Redesigning a minibinder for a Bacillus YopX domain protein

The target is a YopX protein domain-containing protein from Bacillus.

Target sequence: MREIKFRAWVLQDEVDGEYIAAEYMEDDVESFHDPLYEHKQGNIVLMQFIEQKDSDGNEIYEGDVVTWYNPMIETGERMTGVVVYDTKQATYKKCPINLYKANAGDGGYTGFEFRWYDNVKVLGNIYENPELLQNQTK

Starting binder sequence: GISEEEVNEAIEIAKEKYPDEDWSDEVLEKLKKFSLRVGAKGEFDPEEAVDSFVFVYKVMALQ

Predicted structure:
Amino acid sequence: MREIKFRAWVLQDEVDGEYIAAEYMEDDVESFHDPLYEHKQGNIVLMQFIEQKDSDGNEIYEGDVVTWYNPMIETGERMTGVVVYDTKQATYKKCPINLYKANAGDGGYTGFEFRWYDNVKVLGNIYENPELLQNQTK
Amino acid sequence: GISEEEVNEAIEIAKEKYPDEDWSDEVLEKLKKFSLRVGAKGEFDPEEAVDSFVFVYKVMALQ
Repeated sequence: MREIKFRAWVLQDEVDGEYIAAEYMEDDVESFHDPLYEHKQGNIVLMQFIEQKDSDGNEIYEGDVVTWYNPMIETGERMTGVVVYDTKQATYKKCPINLYKANAGDGGYTGFEFRWYDNVKVLGNIYENPELLQNQTK
Repeated sequence: GISEEEVNEAIEIAKEKYPDEDWSDEVLEKLKKFSLRVGAKGEFDPEEAVDSFVFVYKVMALQ
């Protein structure tokens, strides 16, 4: 059964009929009167639950920064990347930090599809933890 | 762990399913190591391992 839910990064918050600047994560998207409208206006950024949990049981969302195991790497060093939705291939991927930052913005991503051997761990997300995008050694 | 027979099965699947790929001895050695590492993580399916290898190998080449 498909579970459809979102979280929202709030950029403009409506208070007494006026929009004011904000910077917070709202996990209860149903608290918005019209979250799709707010998203279209650029007042919030909607991030979808990808229907997967990491190895610690944390729910994985679009925009999460994750680490995972790549069997191609002989040392066993983990990769780090951003969880993205590739609109060209209609699938979620783990996009390495350097490729995420260099992305063309056309809806496609070069990255790794989720695999059962990944042993994913959520570190944070690009909005609450923007410093994670500055770590380019992984 | 993974048996030699299961590794050989993965190699045969790789050549049959992806005939346009360059299956040099070097690439086949990487496939063998990849398969062993995937098999150590849980249940091993040779075809799934080959599919995963091809995708991961190609993405790594783009970095």

Every structure and outcome here is a model's prediction of binding, not a measurement.

What happens if the binder takes Arg37 to Gln and Val38 to Ala in helix 2? Arg37 hydrogen bonds to the backbone of target Pro71 and lies against Glu74, while Val38 touches target Pro71, Trp116 and Tyr117.

Result: The design ranks far lower than the start, and the model cannot place it reliably. Shortening both side chains probably removes too much packing around target Pro71.

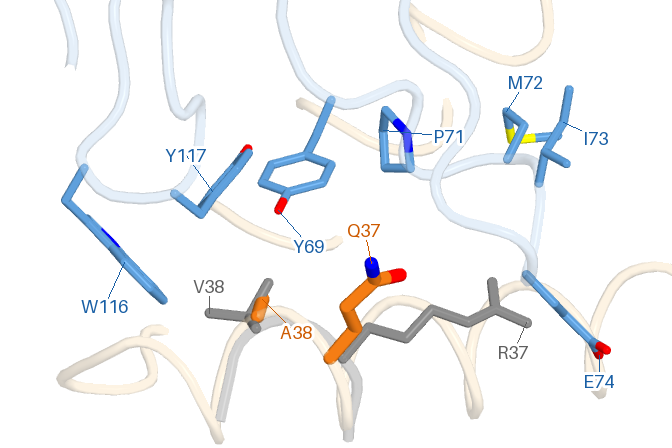
Arg37 to Gln and Val38 to Ala, with old side chains gray, new ones orange, and target residues including Pro71, Trp116 and Tyr117 blue. These views use one predicted model apiece and draw its polar contacts as dashes; only those that persist from model to model count as bonds in the text.

How does helix 3 respond to Glu48 to Asp, Val59 to Ile and Leu62 to Lys? Glu48 hydrogen bonds to target Trp116, Val59 rests on target Gly111 and Phe112, and Leu62 meets target Thr110.

Result: The combination is computed to be strongly unfavorable, with no dependable binding geometry. Shorter reach, extra bulk or a new charge could each be responsible.

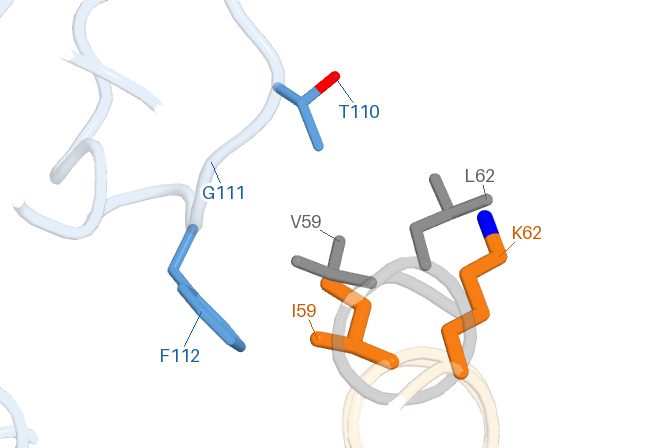
Val59 to Ile and Leu62 to Lys beside target Thr110, Gly111 and Phe112.

What about Arg37 to Lys with Val38 to His, at the two binder positions that share target Pro71?

Result: By the model, binding is far less likely, and no clear pose emerges. Lysine keeps the charge, so the trouble may be the loss of arginine's shape or a polar ring replacing valine.

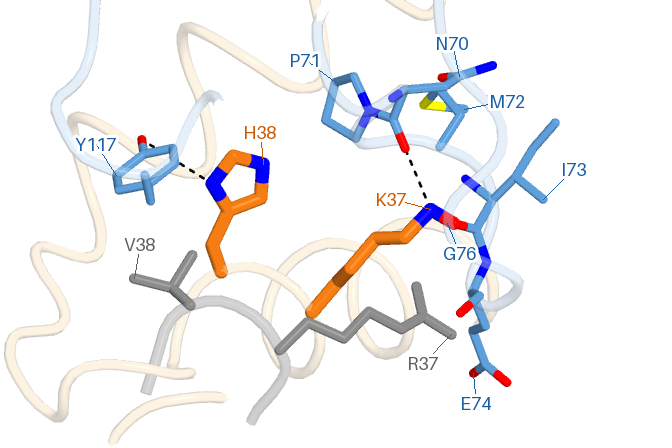
Arg37 to Lys and Val38 to His near target Pro71, Glu74 and Tyr117.

What does Tyr57 to Lys do? This helix 3 tyrosine lies against target Met72.

Result: The design ranks higher and becomes the parent sequence, on which further substitutions are made. Lys57 only grazes target Met72, while binder Met60 shifts onto it from target Met79. Target Trp116 loses its contact with binder Lys41, and its hydrogen bond to binder Glu48 gives way to packing. Removing the ring may let the helix settle differently around Met72.

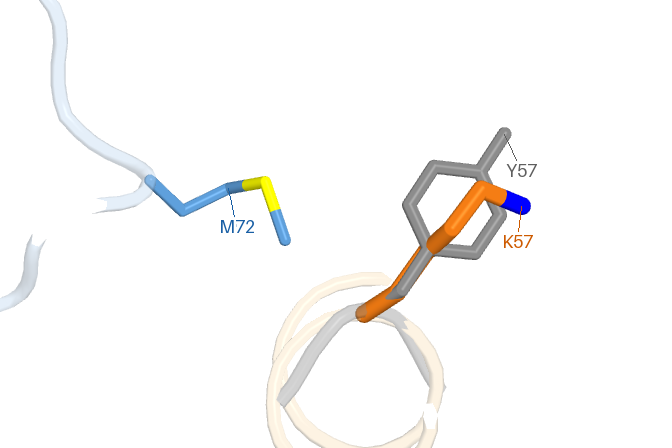
Tyr57 to Lys next to target Met72.

How do Phe34 to Leu and Val56 to Leu fare? Phe34, in helix 2, covers target Pro71, Met72 and Tyr117. Val56, in helix 3, contacts target Met72 and Phe112.

Result: The pair ranks far lower than the parent sequence, and its placement is uncertain. Both positions stay hydrophobic, which suggests that shape matters around target Met72.

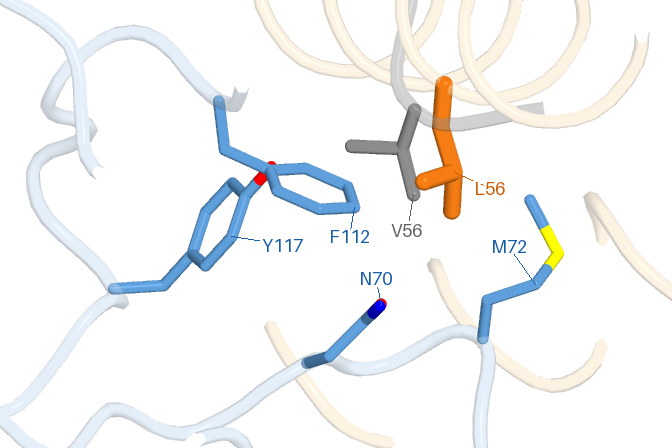
Val56 to Leu, overlaid on the parent pose, with target Asn70, Met72, Phe112 and Tyr117.

What if Phe34 to Lys accompanies Glu43 to Asp? Phe34 has the same contacts around target Pro71, while Glu43, in a binder loop, just brushes target Trp116.

Result: This is computed to be highly unfavorable, yielding no convincing complex. Putting a charge against a nonpolar patch is the likelier cause, though the two substitutions are not separated.

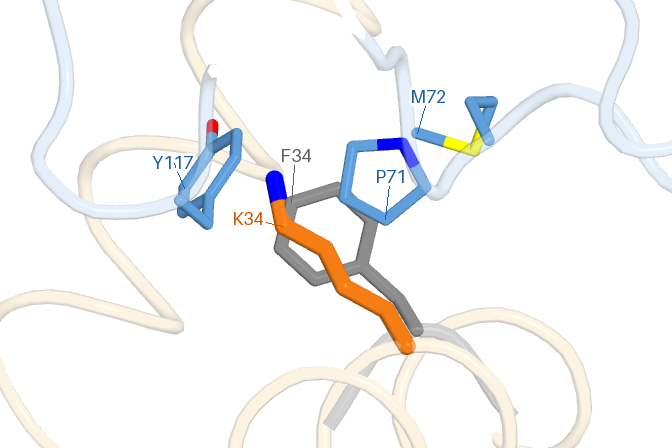
Phe34 to Lys, overlaid on the parent pose, with target Pro71, Met72 and Tyr117.

What follows from Val59 to Ala and Gln63 to Asp? Val59 sits on target Gly111 and Phe112, and the binder's terminal Gln63 lightly touches target Met79, Pro96, Leu99 and Phe112.

Result: The model finds binding much less likely and offers no trustworthy pose. Alanine may leave a gap, and aspartate may suit its nonpolar surroundings poorly.

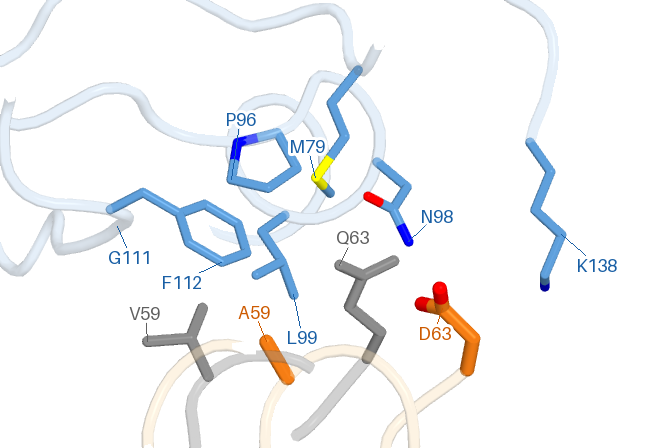
Val59 to Ala and Gln63 to Asp near target Pro96, Leu99, Gly111 and Phe112.

How about Phe34 to Met, Lys41 to Leu and Val59 to Leu? Lys41, in helix 2, lies along target Tyr69 and Tyr117. The other two cover the patches around target Pro71 and Phe112, respectively.

Result: The design ranks far lower, with no reliable arrangement of the chains. All three replacements are nonpolar, so hydrophobic character alone seems insufficient.

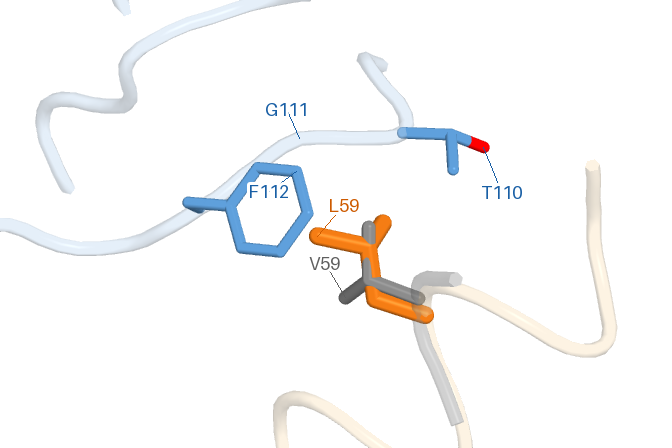
Val59 to Leu, overlaid on the parent pose, with target Thr110, Gly111 and Phe112.

What is the effect of Val56 to Asp, at the binder position touching target Met72 and Phe112?

Result: The substitution is computed to be very unfavorable. The binder adopts a different pose, where Asp56 only skims target Thr110. The cost of burying a carboxylate among nonpolar groups may drive the move.

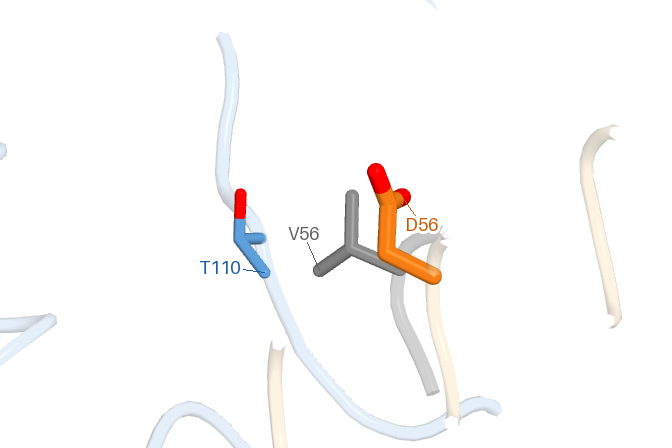
Val56 to Asp near target Thr110, with the old binder overlaid on the new pose.

What happens when Arg37 to Phe, Glu48 to Gln and Val56 to Asp come together? In the parent sequence, Arg37 hydrogen bonds to target Pro71 and forms a salt bridge with target Glu74. Glu48 leans on target Trp116, and Val56 on target Met72 and Phe112.

Result: The design ranks higher and is the new parent sequence. Phe37 lies against target Tyr69 and Pro71, and Gln48 hardly reaches target Trp116. Asp56 keeps valine's neighbors while adding a hydrogen bond to target Asn70 and a salt bridge to target Arg115. Nearby, binder Lys41 moves from target Tyr69 to Trp116, and binder Lys57 settles onto target Met72.

Since Asp56 alone ranks far lower, its effect depends on one or both companions. Perhaps the new ring holds the binder where the carboxylate can find polar partners.

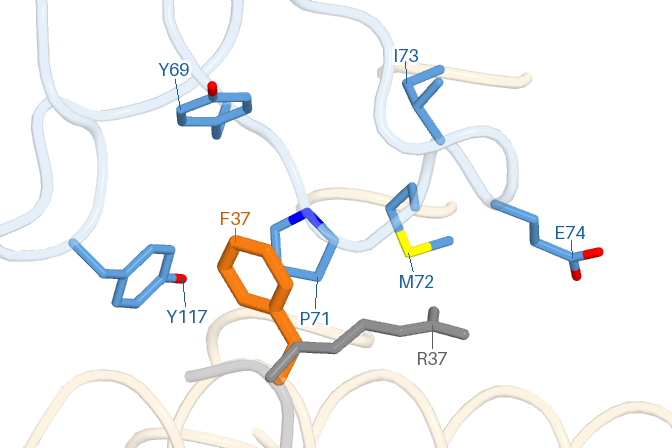
Arg37 to Phe among target Tyr69, Pro71, Glu74 and Tyr117.

What does Lys41 to Arg change? This binder lysine now rests on target Trp116 and Tyr117.

Result: The ranking is essentially unchanged, and the parent sequence stays. Arg41 keeps only target Trp116, while binder Val59 picks up target Thr110 and binder Met60 regains target Met79. These shifts may cancel out.

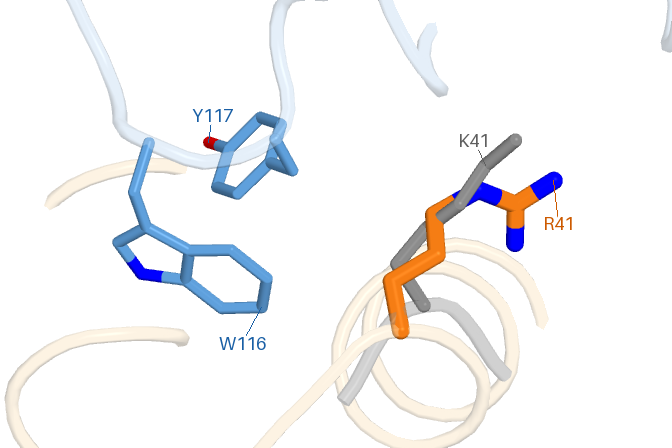
Lys41 to Arg beside target Trp116 and Tyr117.

And Lys33 to Arg? This helix 2 lysine pairs with target Glu74 in the starting design but has no consistent contact in the parent sequence.

Result: The substitution is computed to be about neutral and is not kept. Arg33 makes only glancing contact with target Glu74, probably too little to matter.

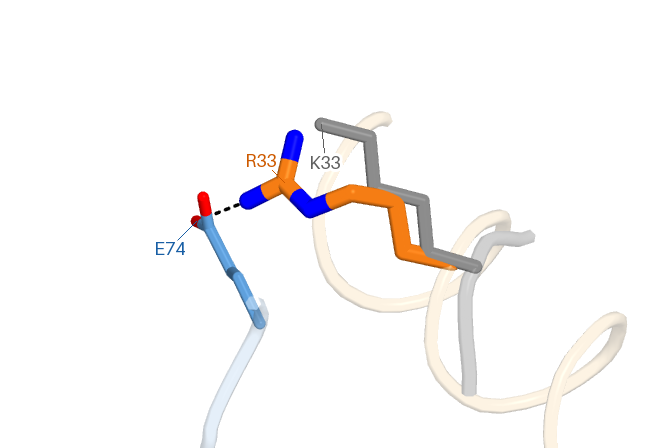
Lys33 to Arg near target Glu74.

How does Lys41 to Arg fare alongside Gln48 to Glu? Lys41 contacts target Trp116 and Tyr117, while Gln48 just grazes that tryptophan.

Result: By the model, this design is more likely to bind, and both substitutions enter the parent sequence. Arg41 lies against both target rings, and the restored Glu48 has no stable target contact. Arg41 alone is neutral, so Glu48 appears to help in its presence, though the contacts do not explain why.

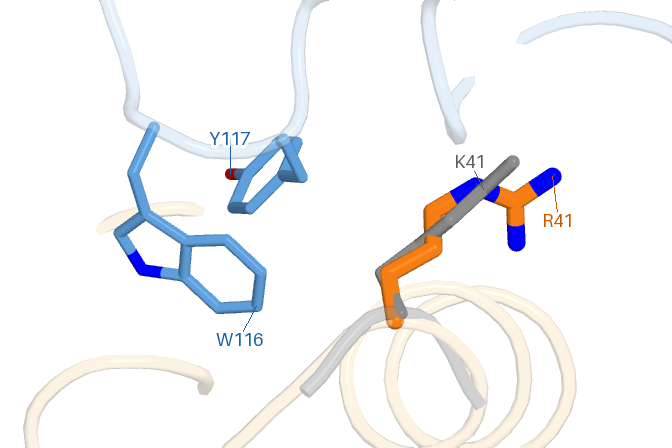
Lys41 to Arg with target Trp116 and Tyr117.

What comes of Val38 to Phe and Val59 to Phe? Val38 nestles against target Trp116 and Tyr117, and Val59 against target Gly111 and Phe112.

Result: The design ranks far lower and cannot be positioned with confidence. One or both rings probably crowd a space that suits valine.

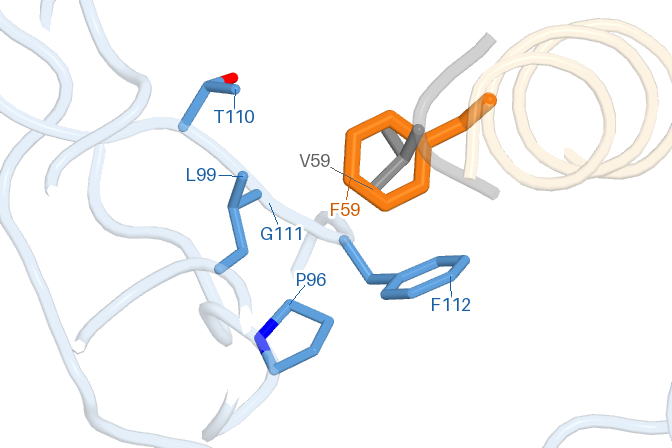
Val59 to Phe near target Leu99, Thr110, Gly111 and Phe112.

What about Phe37 to Tyr, Phe55 to Glu and Val59 to Ser? Phe37 touches target Tyr69, Pro71 and Tyr117. Phe55, in helix 3, skims a largely polar target surface including Lys93, Glu113 and Arg115, and Val59 covers target Gly111 and Phe112.

Result: The set is computed to be strongly unfavorable. Tyr37 keeps its packing and hydrogen bonds to the backbone of target Tyr117. Ser59 bonds to the backbone of target Gly111 and still meets Phe112, while Glu55 only brushes target Arg115. Binder Asp56 gains a hydrogen bond to target Asn70 but loses Met72. The new bonds may not repay the cost of stripping water from polar groups.

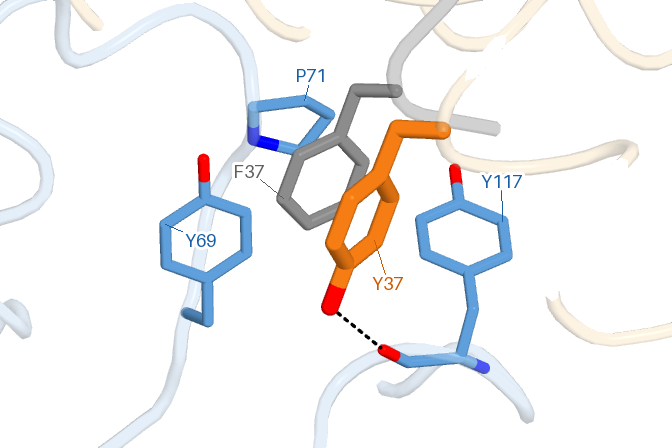
Phe37 to Tyr with target Tyr69, Pro71 and Tyr117.

How do Val38 to Phe, Arg41 to His and Ser52 to Ile compare? Val38 and Arg41 both contact target Trp116 and Tyr117, while Ser52, in helix 3, lightly touches target Arg115 and Tyr117.

Result: The design ranks lower than the parent sequence. Phe38 keeps both aromatic partners, His41 retains only target Trp116, and Ile52 presses against target Arg115. Histidine's shorter reach may contribute, but its effect is not isolated.

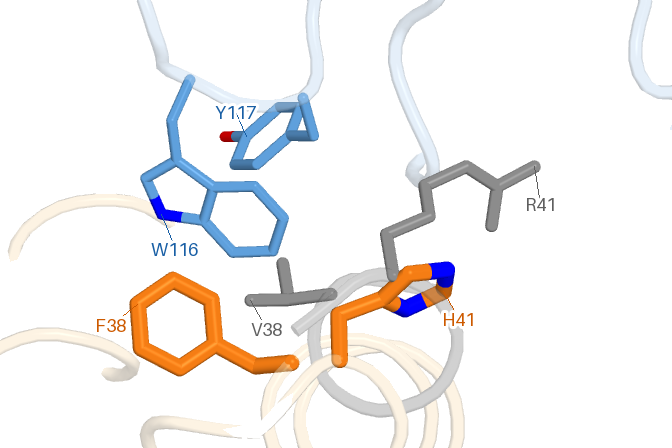
Val38 to Phe and Arg41 to His beside target Trp116 and Tyr117.

The best design overall carries Arg37 to Phe, Lys41 to Arg, Val56 to Asp and Tyr57 to Lys. It ranks far higher than the start, and its interface is predicted with confidence.

Final binder sequence: GISEEEVNEAIEIAKEKYPDEDWSDEVLEKLKKFSLFVGARGEFDPEEAVDSFVFDKKVMALQ

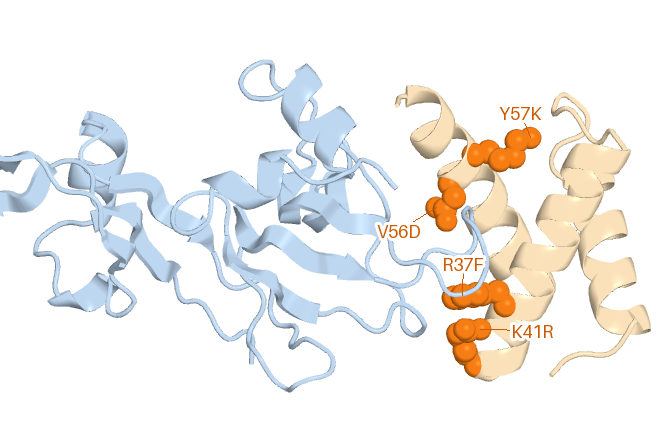
The final complex, with the target pale blue, the binder pale orange and side chains that differ from the start as orange spheres.

Against this target, the predictions favor two helices fitted closely to nonpolar and aromatic loop residues. On binder helix 2, that means aromatic Phe34 and Phe37 around target Pro71, with compact Val38 and long, positively charged Arg41 against target Trp116 and Tyr117. On helix 3, Phe53, Lys57 and Met60 surround target Met72, and small, nonpolar Val59 covers target Gly111 and Phe112. Binder Asp56 pairs with target Arg115, but is favored only in designs that also carry Phe37.

The predictions argue against introducing that aspartate alone, or trading nonpolar packing for extra hydrogen bonds. They also favor keeping binder Phe34, Val38 and Val59: every design that replaces one of them ranks lower, although always with other substitutions present.